# Side-chain replacements in a minibinder against holo-[acyl-carrier-protein] synthase

The starting design is a helical minibinder of 64 residues with no reliably predicted position on its target, holo-[acyl-carrier-protein] synthase from a Spirochaetales bacterium.

Target sequence: MASWHIIGIGVDSVKIGRLSRSRMSSHILKRLFHPSEIKELEGIEAGQEGEFLASRYAAKEALVKALGSGFRGIYPSEIGVSTNAVGAPSFIFSQELLARGVLDNKRFHLSLTHEGSLALAFVVAEEKSG

Starting binder: MLTIEELIKEMRKSNSLIAKVIAEGFERASKIESEKRLKELAKLTAKKVKDPVVKKYSKEMAKL

Predicted complex (target, then binder):
């Protein structure tokens, strides 16, 4: 039977409004966000753009903090955040990232919130033994 | 003496935004992880997070 153990946690915050389409070229946006997030952004009203981008970026930062790696070997555009019908967030990863094996035997719990001017993310990373 | 649920509520009520997001994380973990694993998370959280509210309640949670 496989068992999971916690290998790290990460917390990050991003000021809402720091990231926006008006502050970033299309090239920069594609470097920082997963293609699914960029596609979802097309349907986001301008007043909600800052919160959307800040929350997704905070989640990516929290993830790499939980792994202890930073973005070395993991690019922000390879990490996506999606939400289900009830708004629960989870990660999706590019096939290129998965193929490199850096996330092998790992799973993640993600929590997002925002209040006032900040988006906040908390990530728990677990690894399977065996 | 506070329970795990009460400790999570105290973290959520604080003025610390970091404590609020971590409280939500503990609540989600409590629904899918055993109590033993939740205490392991609390111990790691208290070690890695510098926010005083988070340290206080995570340490209390780890001791339960």
């Amino acid at each position: 039977m496989a068992s999971w153990h916690i290998i790290g946690i990460g917390v990050d915050s991003v000021k809402i409004g720091r990231l926006s389409r008006s502050r970033m070229s299309s090239h920069i946006l594609k470097r920082l966000f997963h293609p699914s997030e960029i596609k979802e952004l097309e349907g986001i009203e301008a007043g909600q753009e800052g919160e959307f981008l800040a929350s997704r970026y905070a989640a990516k930062e929290a993830l790499v903090k939980a792994l202890g790696s930073g973005f070395r070997g993991i690019y922000p555009s390879e990490i996506g955040v999606s939400t289900n019908a009830v708004g629960a967030p989870s990660f999706i990863f590019s096939q290129e990232l998965l193929a490199r094996g850096v996330l092998d035997n790992k799973r993640f719990h993600l929590s997002l919130t925002h209040e006032g001017s900040l988006a906040l993310a908390f990530v728990v990373a677990e690894e399977k033994s065996g | 003496m506070l329970t795990i649920e009460e400790l999570i509520k105290e973290m959520r009520k604080s003025n610390s935004l970091i404590a609020k997001v971590i409280a939500e994380g503990f609540e989600r973990a409590s629904k899918i992880e055993s109590e033993k694993r939740l205490k392991e998370l609390a111990k790691l959280t208290a070690k890695k997070v510098k926010d005083p509210v988070v340290k206080k309640y995570s340490k209390e949670m780890a001791k339960l």

All structures and binding effects here are computed, not measured, and may be mistaken. Each round makes one replacement in the reference, the best design so far.

## Round 1: Leu17Glu

The binder's Leu17, in helix 2, has no dependable contacts yet. The predicted effect of glutamate is weaker binding than the reference. The variant also lacks a settled position, so contacts cannot explain the loss.

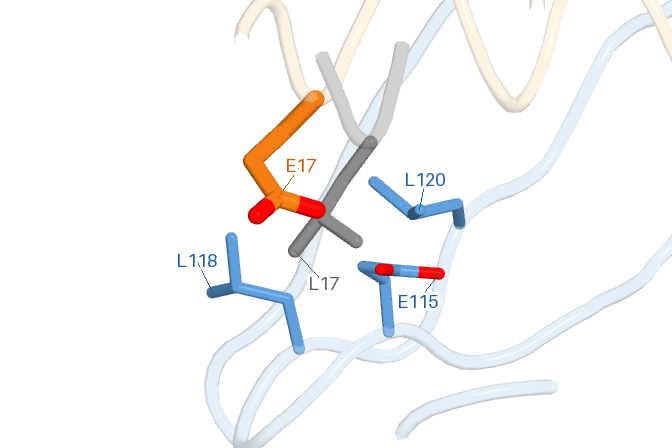
Leu17Glu with target Glu115, Leu118 and Leu120; close-ups show the old side chain gray, the new one orange and target residues blue. These views use one predicted model apiece and draw its polar contacts as dashes; the text counts only contacts that most of the models share.

## Round 2: Thr45Arg

Binder Thr45, in helix 3, likewise has no assignable partner. The arginine variant's affinity is estimated to be lower. Its placement stays uncertain, leaving the cause open.

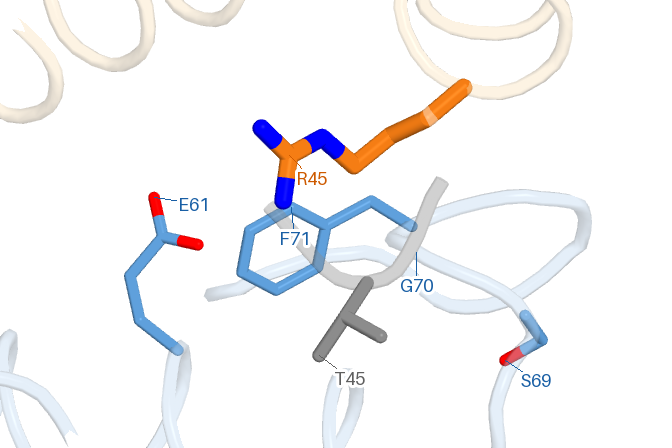
Thr45Arg with target Glu61, Ser69, Gly70 and Phe71, the old binder superimposed on the new pose.

## Round 3: Glu33Met

Binder Glu33 lies in the loop after helix 2, without known contacts. With methionine, the binder is predicted to be far tighter, and it becomes the reference. It now docks convincingly on the target's strands, with Met33 against target His109. A flexible, nonpolar side chain probably suits this patch better than a carboxylate, which is costly to strip of water.

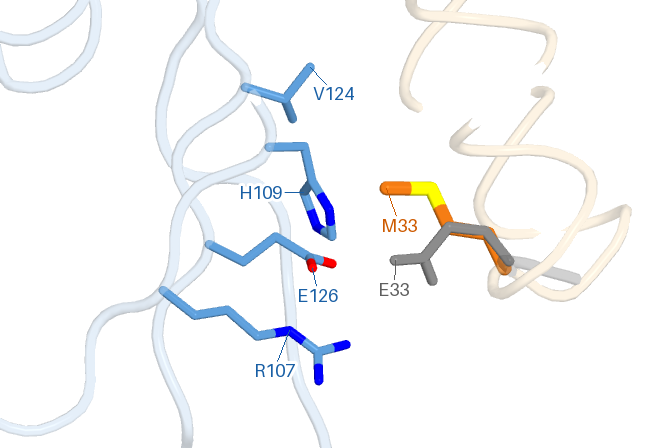
Glu33Met with target Arg107, His109, Val124 and Glu126.

## Round 4: Ile22Trp

Ile22, in helix 2, rests on target Val11 and Phe122. With tryptophan here, affinity is expected to fall sharply. The binder no longer docks reliably, suggesting that the indole ring is too large for this space.

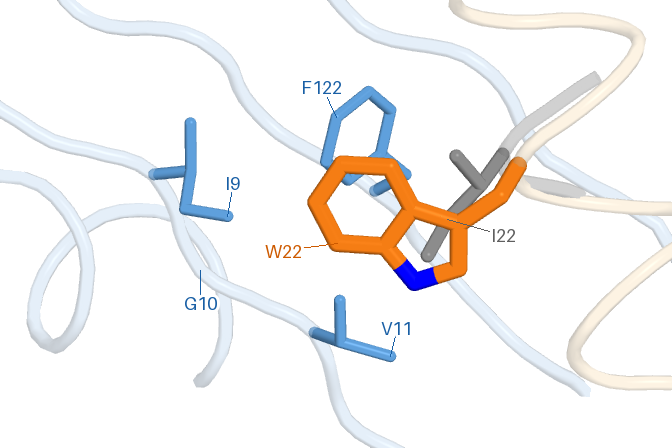
Ile22Trp with target Ile9, Gly10, Val11 and Phe122, the variant superimposed on the earlier design's pose.

## Round 5: Thr45Leu

In the docked reference, Thr45 touches target Ile9. The modelled effect of leucine is much weaker binding. Leu45 reaches both Ile9 and Phe122, and binder Met33 and Leu44 gain contacts, but binder Phe26 leaves Phe122 and Leu17 leaves target Leu118. Extra bulk on helix 3 may displace helix 2, which would also fit the arginine result.

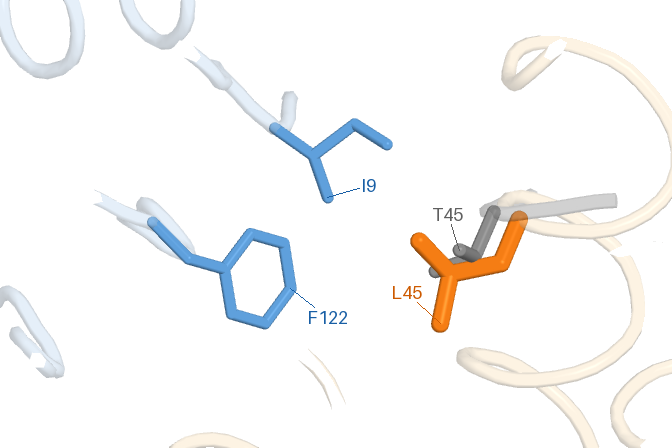
Thr45Leu with target Ile9 and Phe122.

## Round 6: Leu41Met

Leu41, in helix 3, lies against target Ile6 and Val124. The methionine variant's affinity is estimated to be far lower. Met41 adds target Phe122, and binder Leu44 and Lys48 gain contacts with Ile9. However, binder Phe26 loses Phe122, Thr45 loses Ile9 and Leu17 loses Leu118. The longer chain seems to intrude on its neighbours' packing.

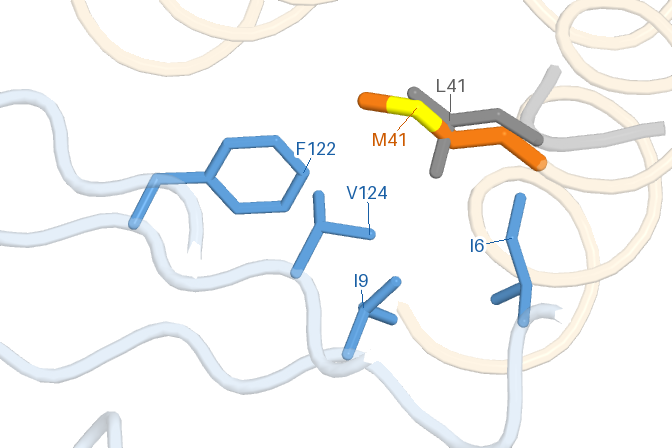
Leu41Met with target Ile6, Ile9, Phe122 and Val124.

## Round 7: Val21Leu

Val21, in helix 2, nestles among target Ser111, Leu112, Thr113, Leu120, Ala121 and Phe122, and its backbone hydrogen-bonds to Ser111. Leucine is predicted to make the binder looser. It keeps these partners, but despite some gains elsewhere, binder Gly25 loses its backbone hydrogen bond to Ser111 and Ile22 leaves target Val11. The added carbon may nudge the helix off its seat.

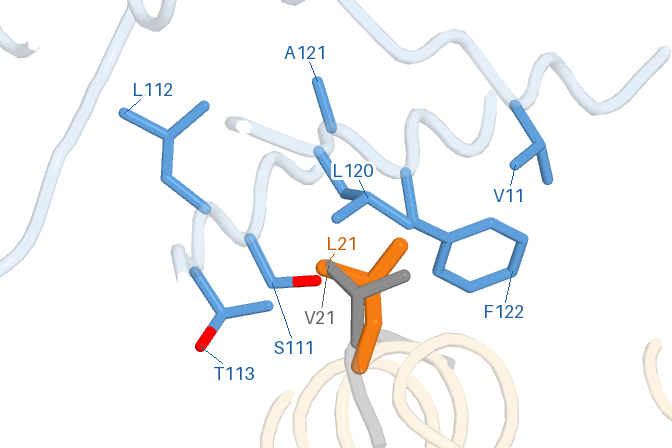
Val21Leu with target Val11, Ser111, Leu112, Thr113, Leu120, Ala121 and Phe122.

## Round 8: Ile32Thr

Ile32, at the end of helix 2, leans on target His109. With threonine, affinity is expected to rise greatly, and Glu33Met + Ile32Thr becomes the reference. Thr32 only grazes Arg107 and His109. Binder Ala29 now meets His109, Met33 reaches Ile6, and Leu17 trades Leu118 for Thr113. A smaller, polar residue plausibly lets the helix settle better.

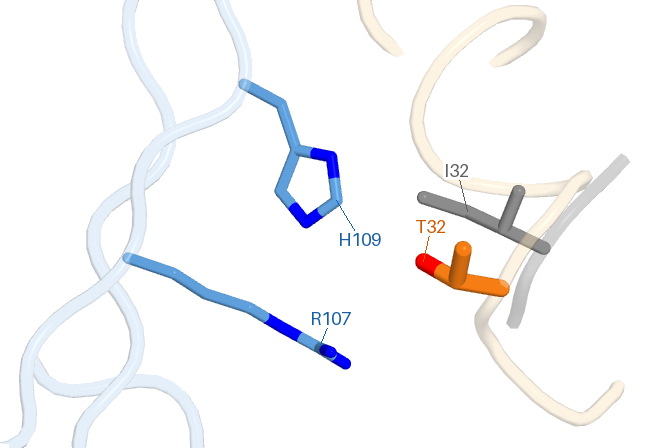
Ile32Thr with target Arg107 and His109.

## Round 9: Leu44Ile

Leu44, in helix 3, covers target Gly8 and Ile9. Isoleucine leaves predicted binding comparable, so the reference stays. Ile44 touches Ile6 and Ile9, and binder Glu40 also reaches Ile6. Either isomer appears to cover this nonpolar strand adequately.

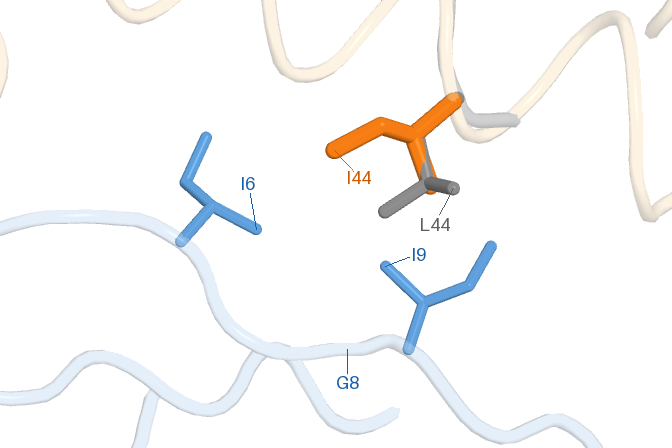
Leu44Ile with target Ile6, Gly8 and Ile9.

## Round 10: Val21Trp

Val21 occupies its site between the target strands bearing Ser111 and Phe122. The tryptophan variant's affinity is estimated to be far below the reference's. No dependable docking remains, as might be expected if a site that disfavors leucine has no room for an indole.

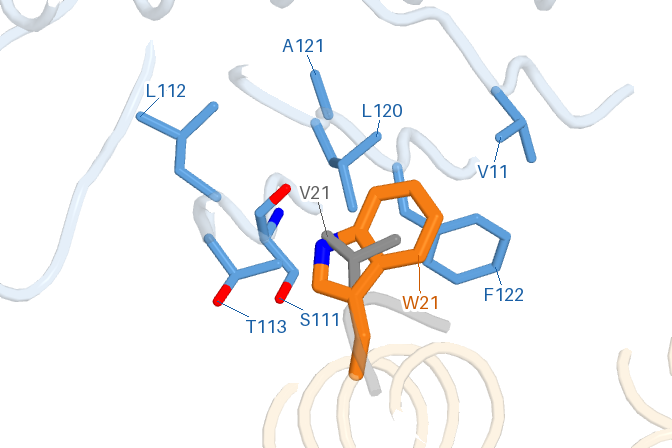
Val21Trp with target Val11, Ser111, Leu112, Thr113, Leu120, Ala121 and Phe122.

## Round 11: Ile18Met

Ile18, in helix 2, touches target Leu120. The methionine variant is predicted to be on par with the reference and is not kept. Met18 also reaches Val11, so an added contact need not bring a benefit.

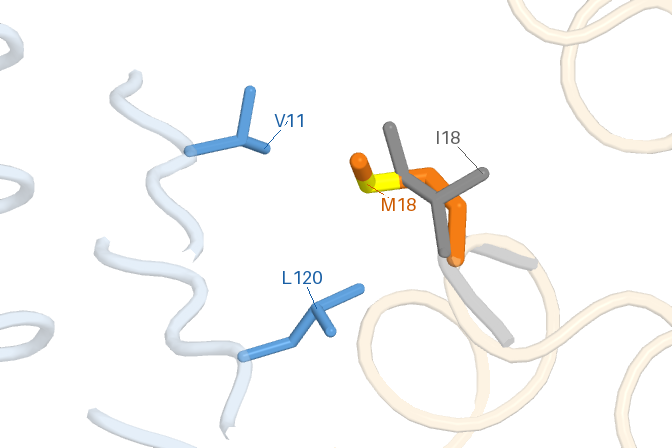
Ile18Met with target Val11 and Leu120.

## Round 12: Glu24Lys

Glu24, in helix 2, lies against target Ser111. With lysine, affinity is expected to stay put, and the reference is unchanged. Lys24 instead hydrogen-bonds to the backbone of target Leu112. The tolerated reversal suggests that charge matters little here.

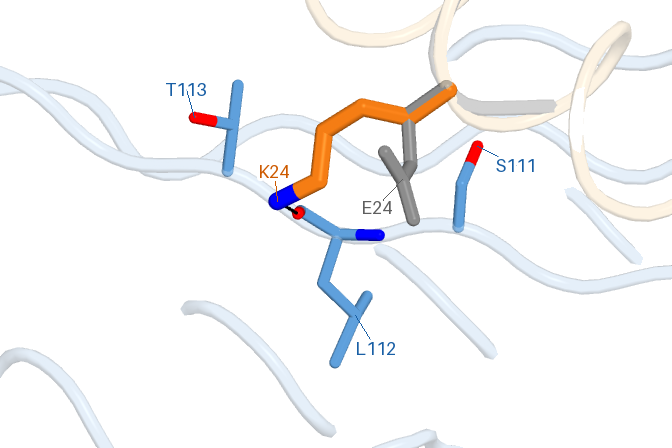
Glu24Lys with target Ser111, Leu112 and Thr113.

## Round 13: Leu17Lys

Leu17 now contacts target Thr113, Glu115 and Leu120. The modelled effect of lysine is weaker binding. Lys17 keeps Glu115 and Leu120 but loses Thr113 and forms no salt bridge, while binder Ile18 leaves Leu120. Since glutamate also fared worse, this position probably prefers nonpolar packing to either charge.

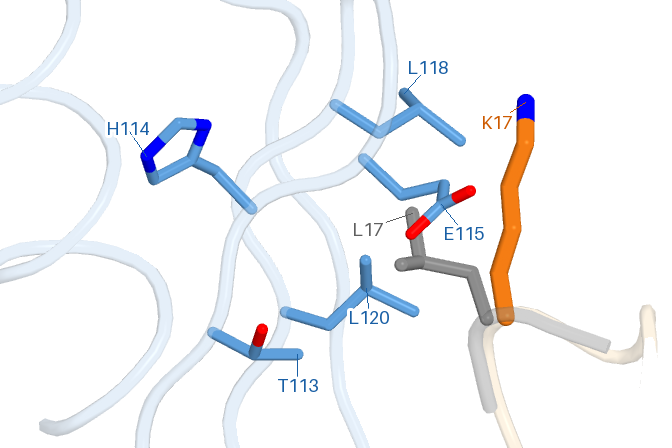
Leu17Lys with target Thr113, His114, Glu115, Leu118 and Leu120.

## Round 14: Val49Lys

Val49, in the loop after helix 3, just brushes target Ile9. The lysine variant's affinity is estimated to be lower. Lys49 reaches target Val11, while Ile18 again loses Leu120. A charge near these nonpolar residues may be unwelcome.

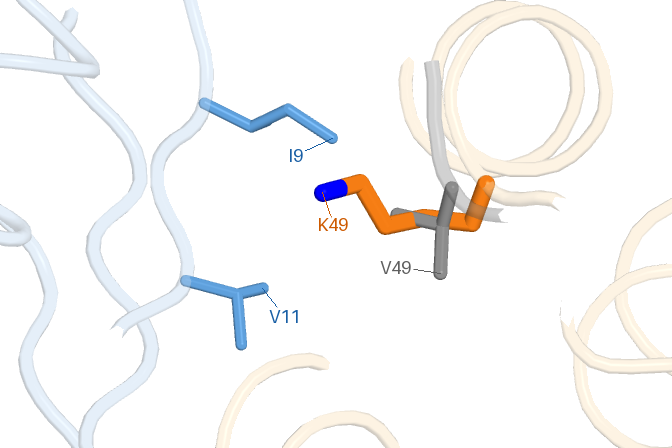
Val49Lys with target Ile9 and Val11.

## Round 15: Lys48Glu

Lys48, in helix 3, rests on target Ile9. With glutamate, the binder is predicted to be about as tight, and the reference stands. Glu48 keeps the contact, which probably depends on the side chain's carbon stem more than its charged tip.

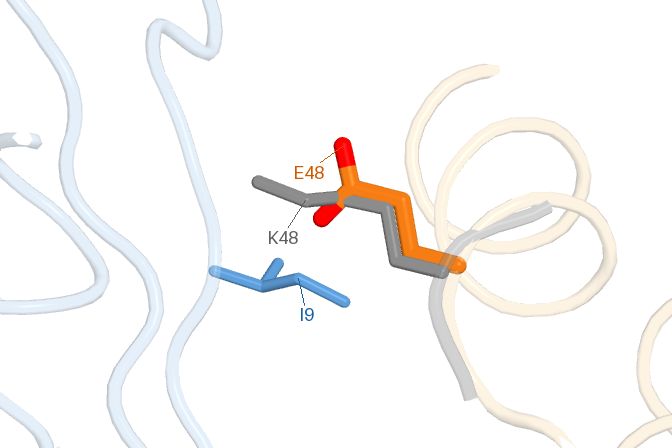
Lys48Glu with target Ile9.

## Round 16: Ala29Gly

Ala29, in helix 2, sets its methyl group against target His109. With glycine, affinity is expected to drop steeply. Gly29 has no lasting contact, and binder Leu17, Phe26 and Met33 lose target Thr113, Phe122 and Glu126, respectively. Glycine removes the packing surface and may also destabilize the helix.

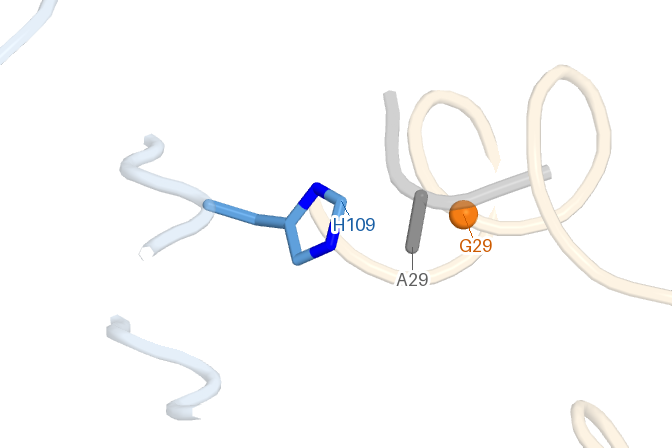
Ala29Gly with target His109.

## Round 17: Val21Ile

Val21 combines close packing with its backbone hydrogen bond to target Ser111. The predicted effect of isoleucine is much weaker binding. Ile21 keeps the packing partners but loses that bond. Binder Leu17, Ile18 and Ala29 also lose contacts, though Met33 gains His109. Again, one extra carbon seems enough to shift the helix.

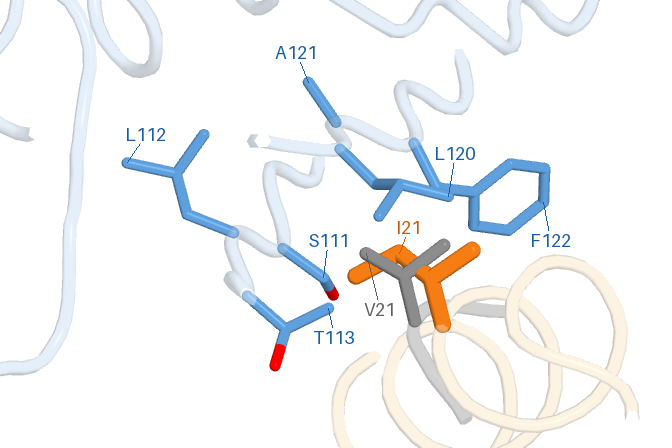
Val21Ile with target Ser111, Leu112, Thr113, Leu120, Ala121 and Phe122.

## Round 18: Ala29Ile

Ala29 touches only target His109. The isoleucine variant's affinity is estimated to be lower. Ile29 adds target Val124, but Met33 loses Glu126 and Leu17 moves from Thr113 to Leu118. Taken with glycine, this suggests that the gap suits a methyl group.

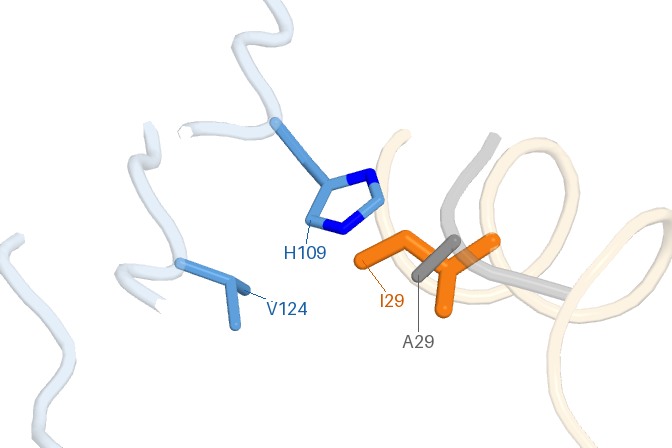
Ala29Ile with target His109 and Val124.

## Round 19: Val21Asn

Val21 offers a wholly nonpolar side chain to its site beside target Leu120 and Phe122. Asparagine is predicted to make the binder looser. Asn21 keeps the backbone bond and adds hydrogen bonds to Ser111 and Thr113, but packs only against Thr113 and Leu120. The polar gains apparently do not repay the lost packing.

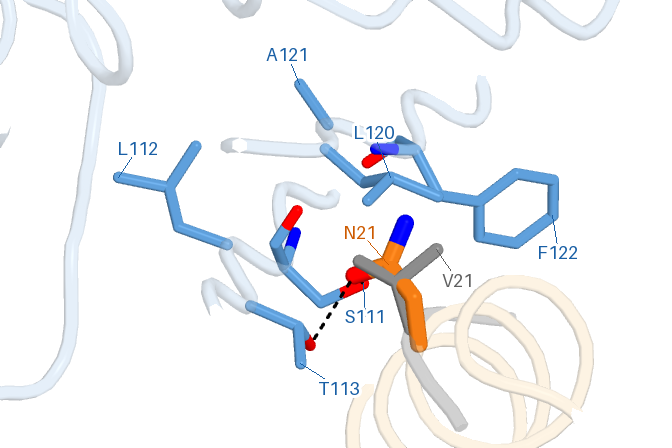
Val21Asn with target Ser111, Leu112, Thr113, Leu120, Ala121 and Phe122.

## The final design: Glu33Met + Ile32Thr

The best design carries these two replacements. It has a confidently modelled interface and is predicted to bind far better than the start.

Final binder: MLTIEELIKEMRKSNSLIAKVIAEGFERASKTMSEKRLKELAKLTAKKVKDPVVKKYSKEMAKL

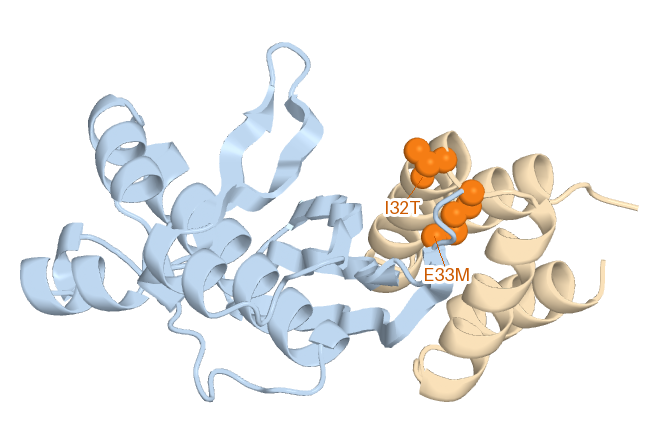
The whole final complex, with the target pale blue, the binder pale orange and the side chains that differ from the start as orange spheres.

## What this target wants from a binder

The predictions favor two helices lying closely across the target's largely nonpolar strands. On binder helix 2, the central position is 21, where valine outperforms every alternative tried, and the backbones of Val21 and Gly25 hydrogen-bond to target Ser111. Nonpolar Leu17 and Ile18 cover target Leu120, while Ile22 and Phe26 cover Phe122. Binder Lys20 forms a salt bridge with target Glu115, though its contribution is untested.

Near target His109, the models prefer alanine at binder position 29, the smaller, polar threonine at 32, and methionine at 33, which ends up against target Ile6 and Glu126. On helix 3, they favor Leu41 against target Ile6 and Val124, and a compact Thr45 against Ile9. Positions 18 and 44 accept a similar nonpolar residue, and 24 and 48 accept either charge.

The predictions argue against added bulk at binder positions 21, 22, 29 and 45, methionine at 41, glycine at 29, asparagine at 21, charge at 17 and lysine at 49. A new contact is worth little if it unseats the packing around it.